An arginine on one of the target's helices, with its long stem and positively charged tip, offers a binder both a surface to lie against and a charge to pair with. It belongs to an arginine-rich site on a transcriptional repressor from Actinomycetota, approached here by a 64-residue minibinder with two helices. All structures and binding outcomes below are computed predictions, not measurements.

Target sequence: MDLDATLRSHGHRVTRPRHVVWQVLAETDGHLNAQEITERVHALDPGVNQSSIYRTLALFTEIDLVRESRLGDAATWERSHGDAVIHLVCGVCGTVHHHHAPSVEALHRDLTSHGGFVTEAIDVRVTGRCADCNPL

Starting binder sequence: NPVEWSDRLIDDFLDLLEFARDLQKMLREVKRTGSKALERKFIQELKAFKKDVKKFRQKVAAAQ

Backbone model:
């Protein structure tokens, strides 16, 4: 993915804060909260204002480069996966696993075929217990 | 003197201008809708903007 071209195609400036925030999210597999993102961004460029980080996250969410989710009471962000990925959240350890499910792809097709509804996103979150936290 | 601003300082200034424009849009929506949630968000964002302006002024002073 070409961040510069994507930003320009949506009418947005290419800026240093946007590059640094993207680098943090692109290099991370999984969800990050605001504190984790801020710490990693400041490790790369301590001069980036926290407001710029938040405004960048909002911008990236608007153009679907990242997705905002709630894990408990806190917002988290991760790269958009572009297809039917189910988020499996362990209620015990809090680990989020990504599961590619052809059934979500089938749901997308069904919604489009039967009603002509233009589905822009399907976000499926499943809460349970991971194998490590599953009681015997 | 602005003619002496580094590229980084110019970029910081432009980021502030974008932030101000975002605040203007948000204020219009607060006034149009009367939303208390959006009003609270605007107040929070305005405080953040004030902090960023202060930081920018300090950077300008240091660049003399």
């Amino acid at each position: 993915m070409d961040l510069d071209a994507t930003l320009r195609s949506h009418g947005h400036r290419v800026t240093r804060p946007r590059h640094v925030v993207w680098q943090v999210l692109a290099e991370t597999d999984g969800h990050l909260n605001a504190q984790e993102i801020t710490e990693r961004v400041h490790a790369l460029d301590p001069g980036v204002n926290q407001s710029s980080i938040y405004r960048t996250l909002a911008l990236f969410t608007e153009i679907d480069l990242v997705r905002e989710s709630r894990l408990g009471d806190a917002a988290t962000w991760e790269r958009s996966h572009g297809d039917a990925v189910i988020h499996l959240v362990c209620g015990v350890c809090g680990t989020v696993h990504h599961h590619h499910a052809p059934s979500v792809e089938a749901l997308h097709r069904d919604l489009t075929s039967h009603g002509g509804f233009v589905t822009e996103a399907i976000d499926v979150r499943v809460t349970g217990r991971c194998a490590d936290c599953n009681p015997l | 003197n602005p003619v002496e601003w580094s590229d980084r300082l110019i970029d910081d200034f432009l980021d502030l201008l974008e932030f101000a424009r975002d605040l203007q849009k948000m204020l219009r929506e607060v006034k149009r809708t009367g939303s208390k949630a959006l009003e609270r968000k605007f107040i929070q964002e305005l405080k953040a903007f004030k902090k960023d302006v202060k930081k920018f002024r300090q950077k300008v002073a240091a660049a003399q």

That arginine is target R55. In the starting model, binder D15 and D22 form salt bridges with it, while binder F19 rests against it and target S51. On the same first helix, binder D11, L14 and E18 gather around target R13, and binder R8 pairs with target D45. From the second helix, binder D52 meets target N49 and S51. Each candidate makes substitutions in the incumbent, the best binder so far, and is compared with it.

## Candidate 1: R21E

R21E reverses a charge on the binder's first helix, where the arginine has no consistent contact with the target. All told, the R21E variant is predicted to bind more strongly, and it becomes the incumbent.

The glutamate finds no partner either, although binder L14 now lies against target T15. One plausible reason for the gain is that a more negative binder suits this arginine-rich site even without direct contact.

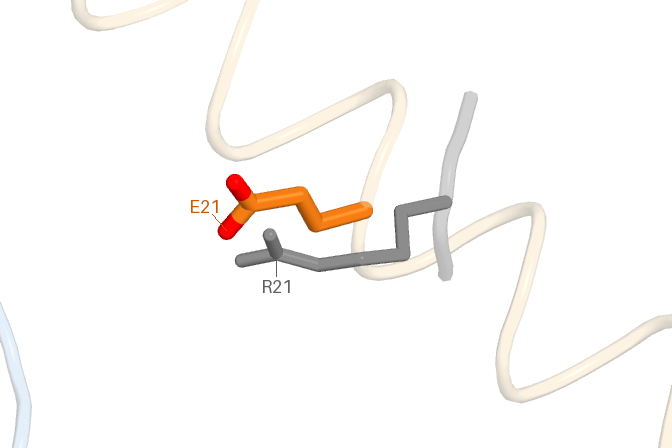
R21E, with the old side chain gray and the new one orange; target residues, blue in the close-ups, are too distant to appear here. Dashes in these pictures mark polar contacts in a single prediction; the discussion ignores those that don't recur across predictions.

## Candidate 2: D11E+F49T

D11E lengthens an acid on the first helix, and F49T replaces an aromatic ring on the second. In the incumbent, neither original residue touches the target steadily. This variant, set against the incumbent, is a far weaker binder in the model.

No reliable bound arrangement emerges. Lost contacts do not explain the drop, and this candidate alone cannot separate the substitutions.

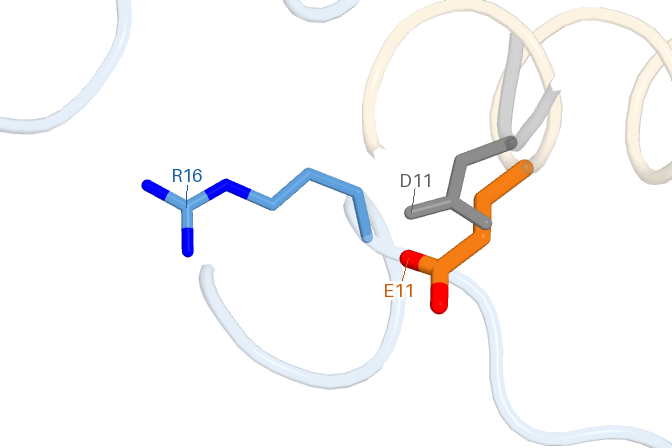
D11E near target R16, with the variant overlaid on the earlier pose.

## Candidate 3: V3A+E18A

V3A trims a loop residue with no regular target partner. E18A removes a first-helix glutamate that lies against target R13 and R18 and pairs with the latter's charge. With both present, the binder's predicted hold stays about the same, so the incumbent remains.

Binder A18 only grazes the target, and L14 leaves target T15, while binder D11 gains contact with target R16. The salt bridge appears dispensable here, unless the other changes compensate.

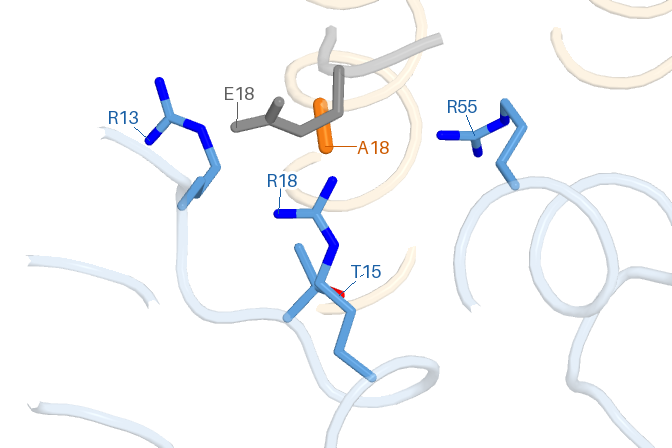
E18A among target R13, T15, R18 and R55.

## Candidate 4: F49T

F49T now comes alone, replacing the second-helix phenylalanine that has no lasting contact with the target. What it does, basically, is sharply reduce predicted binding.

The binder can no longer be placed with confidence, so F49T would suffice to explain the second candidate's decline. The ring may support packing between the binder's own helices, a job for which small, polar threonine is poorly suited.

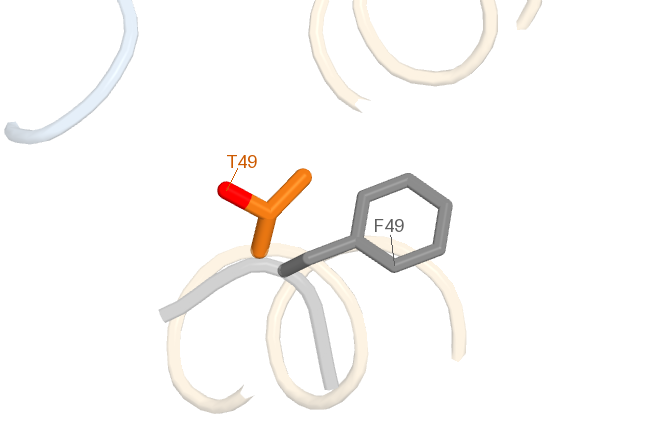
F49T overlaid on the earlier pose, with no target residue near enough to show.

## Candidate 5: D52T

On the second helix, D52T replaces an aspartate that rests against target N49 and hydrogen-bonds to target S51. Overall, the variant is expected to bind far more weakly.

Its position on the target is uncertain. Target S51 lies near the start of a helix, where exposed backbone NH groups generally welcome a negative charge. Threonine can hydrogen-bond, but its neutral hydroxyl is probably a poor stand-in for a carboxylate.

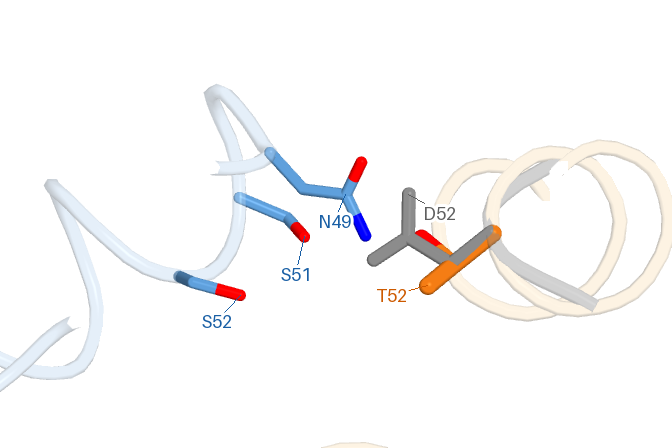
D52T beside target N49, S51 and S52, superimposed on the earlier pose.

## Candidate 6: F19D

F19D puts an acid in place of the first-helix ring that lies against target S51 and R55. Compared with the incumbent, this is a much weaker predicted binder.

The model finds no convincing complex. Although an acid near an arginine looks attractive, aspartate lacks the broad surface of a ring, and that surface may be what this position needs.

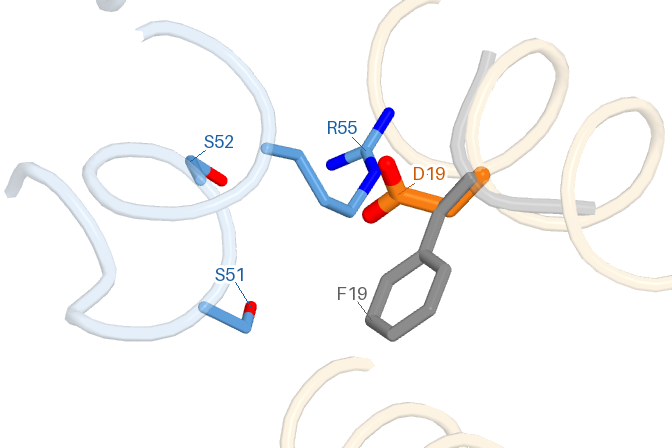
F19D with target S51, S52 and R55, superimposed on the earlier pose.

## Candidate 7: L14F+D52L

L14F enlarges a first-helix leucine that touches target R13 and T15, while D52L replaces the aspartate at target N49 and S51. With this pair in place, the modelled grip loosens greatly.

No dependable contacts can be read from the result. Leucine cannot supply the aspartate's hydrogen bond, which is a possible cause, but the added bulk of binder F14 could also contribute.

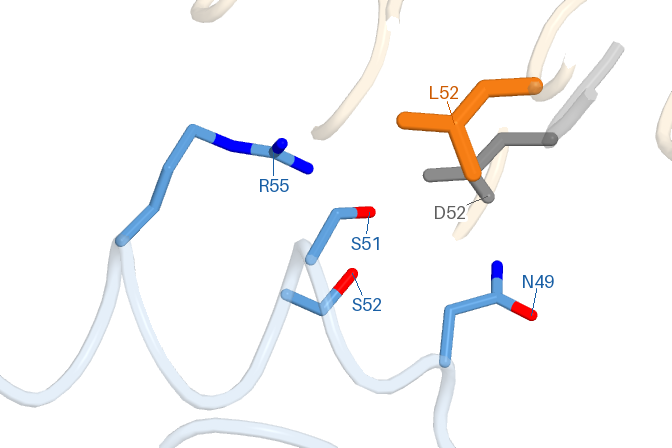
D52L near target N49, S51, S52 and R55.

## Candidate 8: E18K+D52R

E18K reverses the binder charge beside target R13 and R18, and D52R does the same beside target N49 and S51. Their joint effect is a steep fall in computed binding.

The complex is poorly defined. Turning acids into bases probably creates repulsion from the target's arginines, although neither substitution's share is isolated.

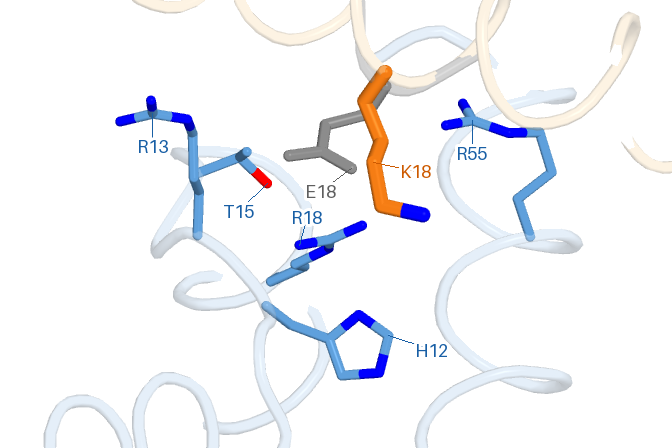
E18K overlaid on the earlier pose, with target H12, R13, T15, R18 and R55.

## Candidate 9: D52Q

D52Q exchanges the aspartate that hydrogen-bonds to target S51 for a longer, neutral amide. All told, the D52Q variant binds far more weakly in the prediction.

It has no trustworthy placement on the target. Like threonine, glutamine is polar, so polarity alone seems insufficient. The charge, the short reach or both are likely to matter.

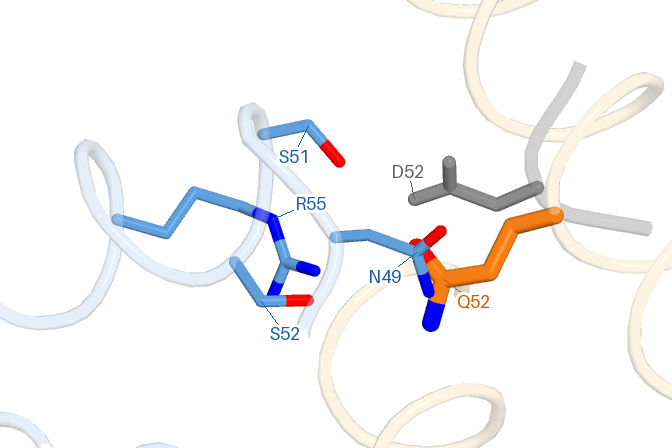
D52Q alongside target N49, S51, S52 and R55.

## Candidate 10: D52P

D52P introduces proline into the second helix, where the aspartate contacts target N49 and S51. Set against the incumbent, the variant is predicted to be a far weaker binder.

Its binding mode is unresolved. Proline removes the carboxylate and, lacking a backbone NH, may also distort the helix.

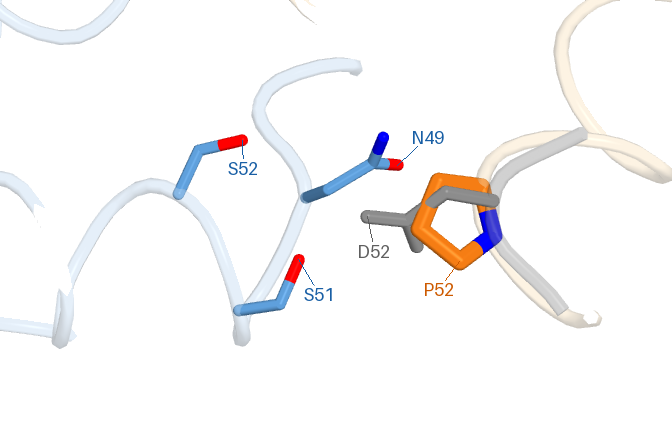
D52P placed on the earlier pose, next to target N49, S51 and S52.

## Candidate 11: A48L

A48L enlarges a second-helix alanine that has no persistent target contact. With A48L present, the binder's hold is expected to stay much as it is, and the substitution is not kept.

Leucine also fails to engage the target steadily. There appears to be room for it in this arrangement, but little to gain.

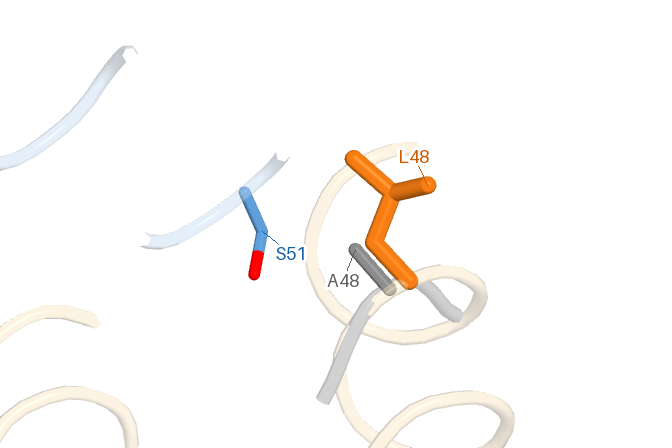
A48L near target S51.

## Candidate 12: D52L

D52L, this time alone, gives the aspartate's place at target N49 and S51 to a similarly branched but nonpolar side chain. What it does is cut predicted binding drastically.

The model cannot settle on a bound position. Similar shape apparently cannot replace the carboxylate's chemistry. This substitution could account for the seventh candidate's result, leaving the effect of L14F unknown.

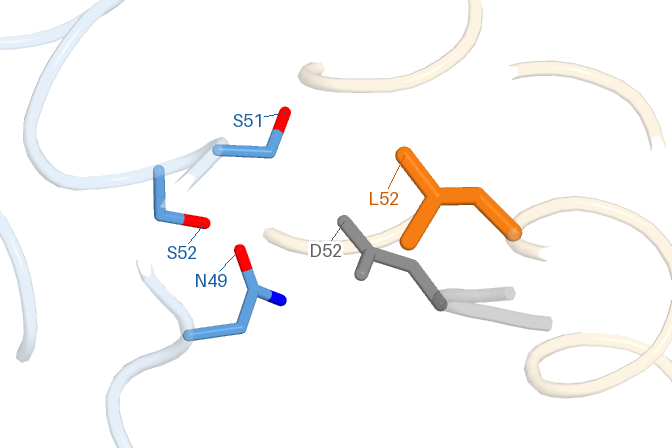
D52L facing target N49, S51 and S52.

## Candidate 13: D52Y

D52Y sets a large ring with a hydroxyl where the aspartate meets target N49 and S51. In sum, the variant is computed to bind much more weakly.

No credible interface forms. Tyrosine is uncharged, and its hydroxyl probably sits too far out to reproduce the hydrogen bond. Together, the replacements at this position suggest a need for a compact acid.

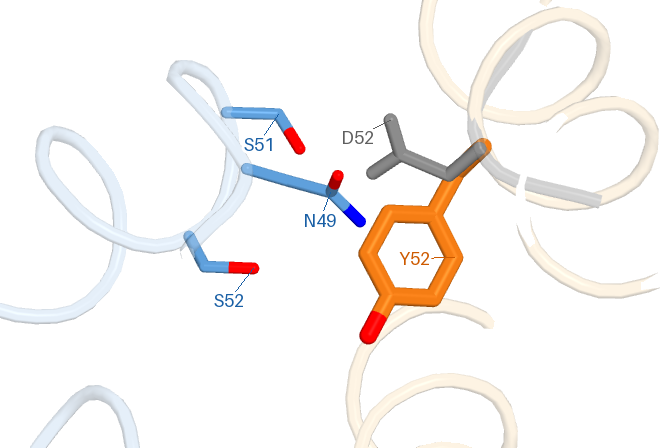
D52Y overlaid on the earlier pose, with target N49, S51 and S52.

## Candidate 14: L14I+K55I

L14I moves the branch point of the leucine that touches target R13 and T15. K55I replaces a second-helix lysine that just brushes target N49. Relative to the incumbent, the variant is a weaker predicted binder.

Binder I14 keeps target R13 but loses T15, and binder I55 still only skims target N49. Binder R8 and D11 gain hydrogen bonds to the target backbone at G47 and R16, respectively, and D11 also meets target T15. Isoleucine's lower helix preference or the altered packing may outweigh these additions, but neither substitution can be singled out.

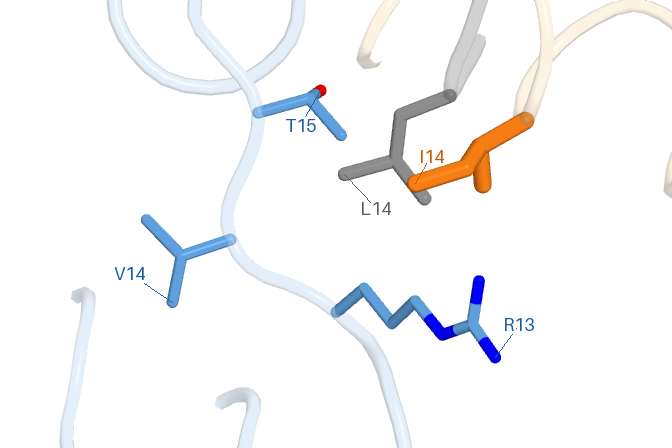
L14I beside target R13, V14 and T15.

## Candidate 15: D15F+F19G

D15F replaces a first-helix acid that touches target P17, hydrogen-bonds to S52 and pairs with R55. F19G removes the ring lying against target S51 and R55. Once both are present, the predicted hold loosens severely.

The binder has no well-defined seat. Either change could be responsible, since one removes polar interactions and the other strips away packing surface while making the helix more flexible.

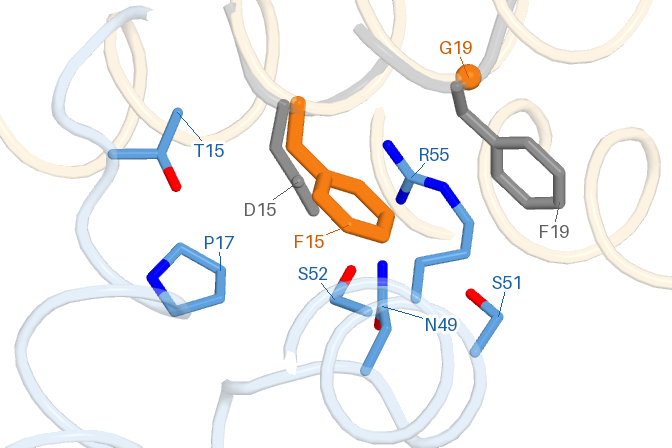
D15F+F19G on the earlier pose, with target T15, P17, N49, S51, S52 and R55.

## Candidate 16: F19Y

F19Y adds a hydroxyl to the binder ring at target S51 and R55. Basically, it leaves modelled binding as it was, and the incumbent stays.

Tyrosine rests against the same residues. Alongside F19D, this suggests that the ring supplies the useful contact and the hydroxyl adds little.

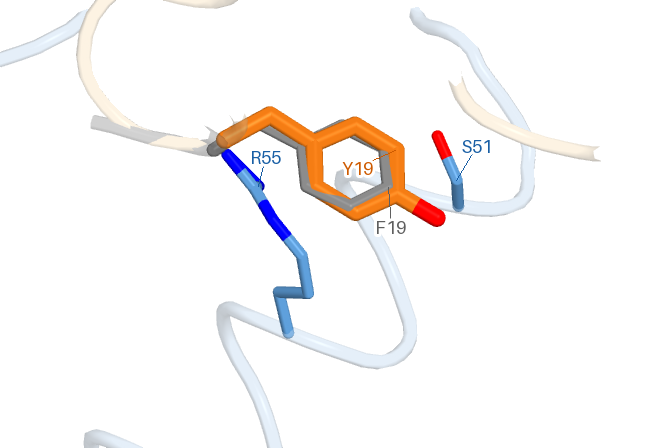
F19Y against target S51 and R55.

## Candidate 17: K25R+E45M

K25R exchanges one base for another on the first helix, and E45M replaces a second-helix acid with a flexible, nonpolar chain. Neither original residue has a steady target partner. All told, the variant is predicted to bind far more strongly, and it becomes the incumbent, retaining R21E.

The binder shifts, and its M45 settles against target Y54. Binder D11 and D15 gain salt bridges to target R13, and D11 touches target T15. Meanwhile, binder L14 loses target T15, and binder D15 gives up its bridge to target R55.

Methionine covering an aromatic ring is an appealing explanation, especially as binder R25 sits near the like charge of target R55. Still, the substitutions arrive together, so the credit belongs to the pair.

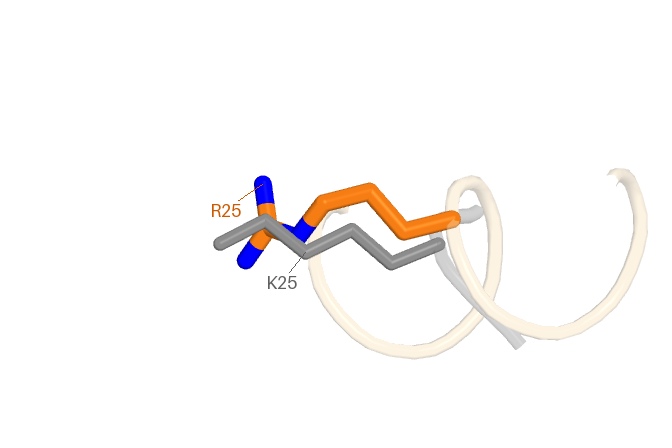
K25R, with the old binder overlaid on the new pose and no target residue close enough to show.

## Candidate 18: D11E+A48M

D11E lengthens the acid that now pairs with target R13 and touches T15. A48M enlarges the alanine that now lies against target Q50 and Y54. Set against the new incumbent, this variant is a far weaker binder by prediction.

The binder shifts again. Its M48 contacts target Q50, S51 and Y54, while its E11 merely grazes target R16. Binder L14 leaves target R13, and binder D15 trades its bridges to target R13 and R18 for one to R55, which binder M45 also reaches. Extra bulk may lever the binder out of position, or the longer acid may fit poorly.

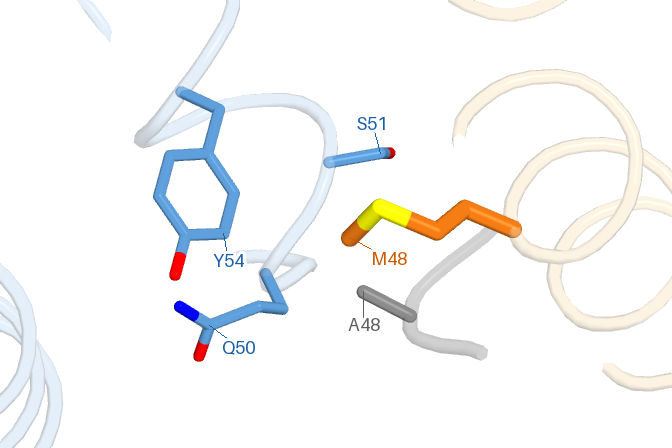
A48M among target Q50, S51 and Y54.

## Candidate 19: L16F

L16F enlarges a first-helix leucine that only skims target S51. With L16F present, the computed hold is about unchanged, and the substitution is not carried forward.

The ring lightly brushes target N49 and S51. Binder D15 and D52 lose their packing against target S52 and S51, respectively, and binder K55 loses a hydrogen bond to target N49. The contacts do not explain why this costs so little.

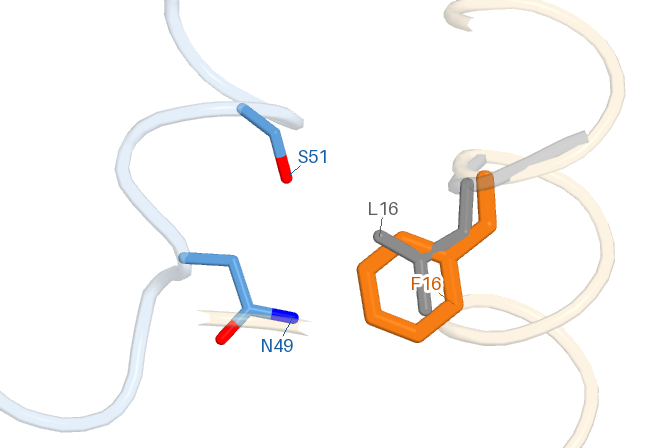
L16F near target N49 and S51.

## The resulting design

The best design overall is R21E+K25R+E45M. It has a confidently modelled interface and is predicted to bind far better than the starting binder.

Final binder sequence: NPVEWSDRLIDDFLDLLEFAEDLQRMLREVKRTGSKALERKFIQMLKAFKKDVKKFRQKVAAAQ

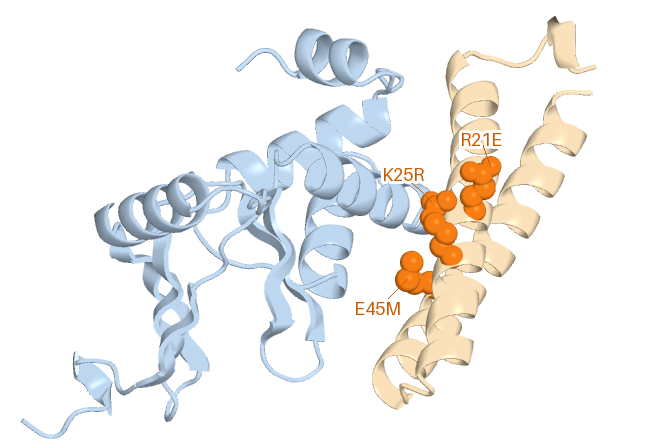
The final complex, with the target pale blue, the binder pale orange and side chains that differ from the start as orange spheres.

## What this target wants

The predictions favor an acidic first helix facing the target's arginines. Binder D11, D15, E18 and D22 form a network with target R13, R18 and R55, although E18 appears dispensable in the earlier arrangement. An acid also beats arginine at binder position 21, outside direct contact. Binder position 19 favors an aromatic ring, which finally rests against target S51 and Y54.

On the second helix, the clearest preference is for binder D52, which hydrogen-bonds to target S51 and the backbone of Q50 and S51. Binder M45, favored together with R25, covers target Y54 alongside the small binder A48. Binder R40 and K41 pair with target D73 and E68, though their importance is untested.

The predictions argue against replacing binder D52, putting an acid in place of F19, or shrinking F49, which may support the fold. They also disfavor D11E+A48M in the final arrangement, where a short acid and a small side chain appear to fit better.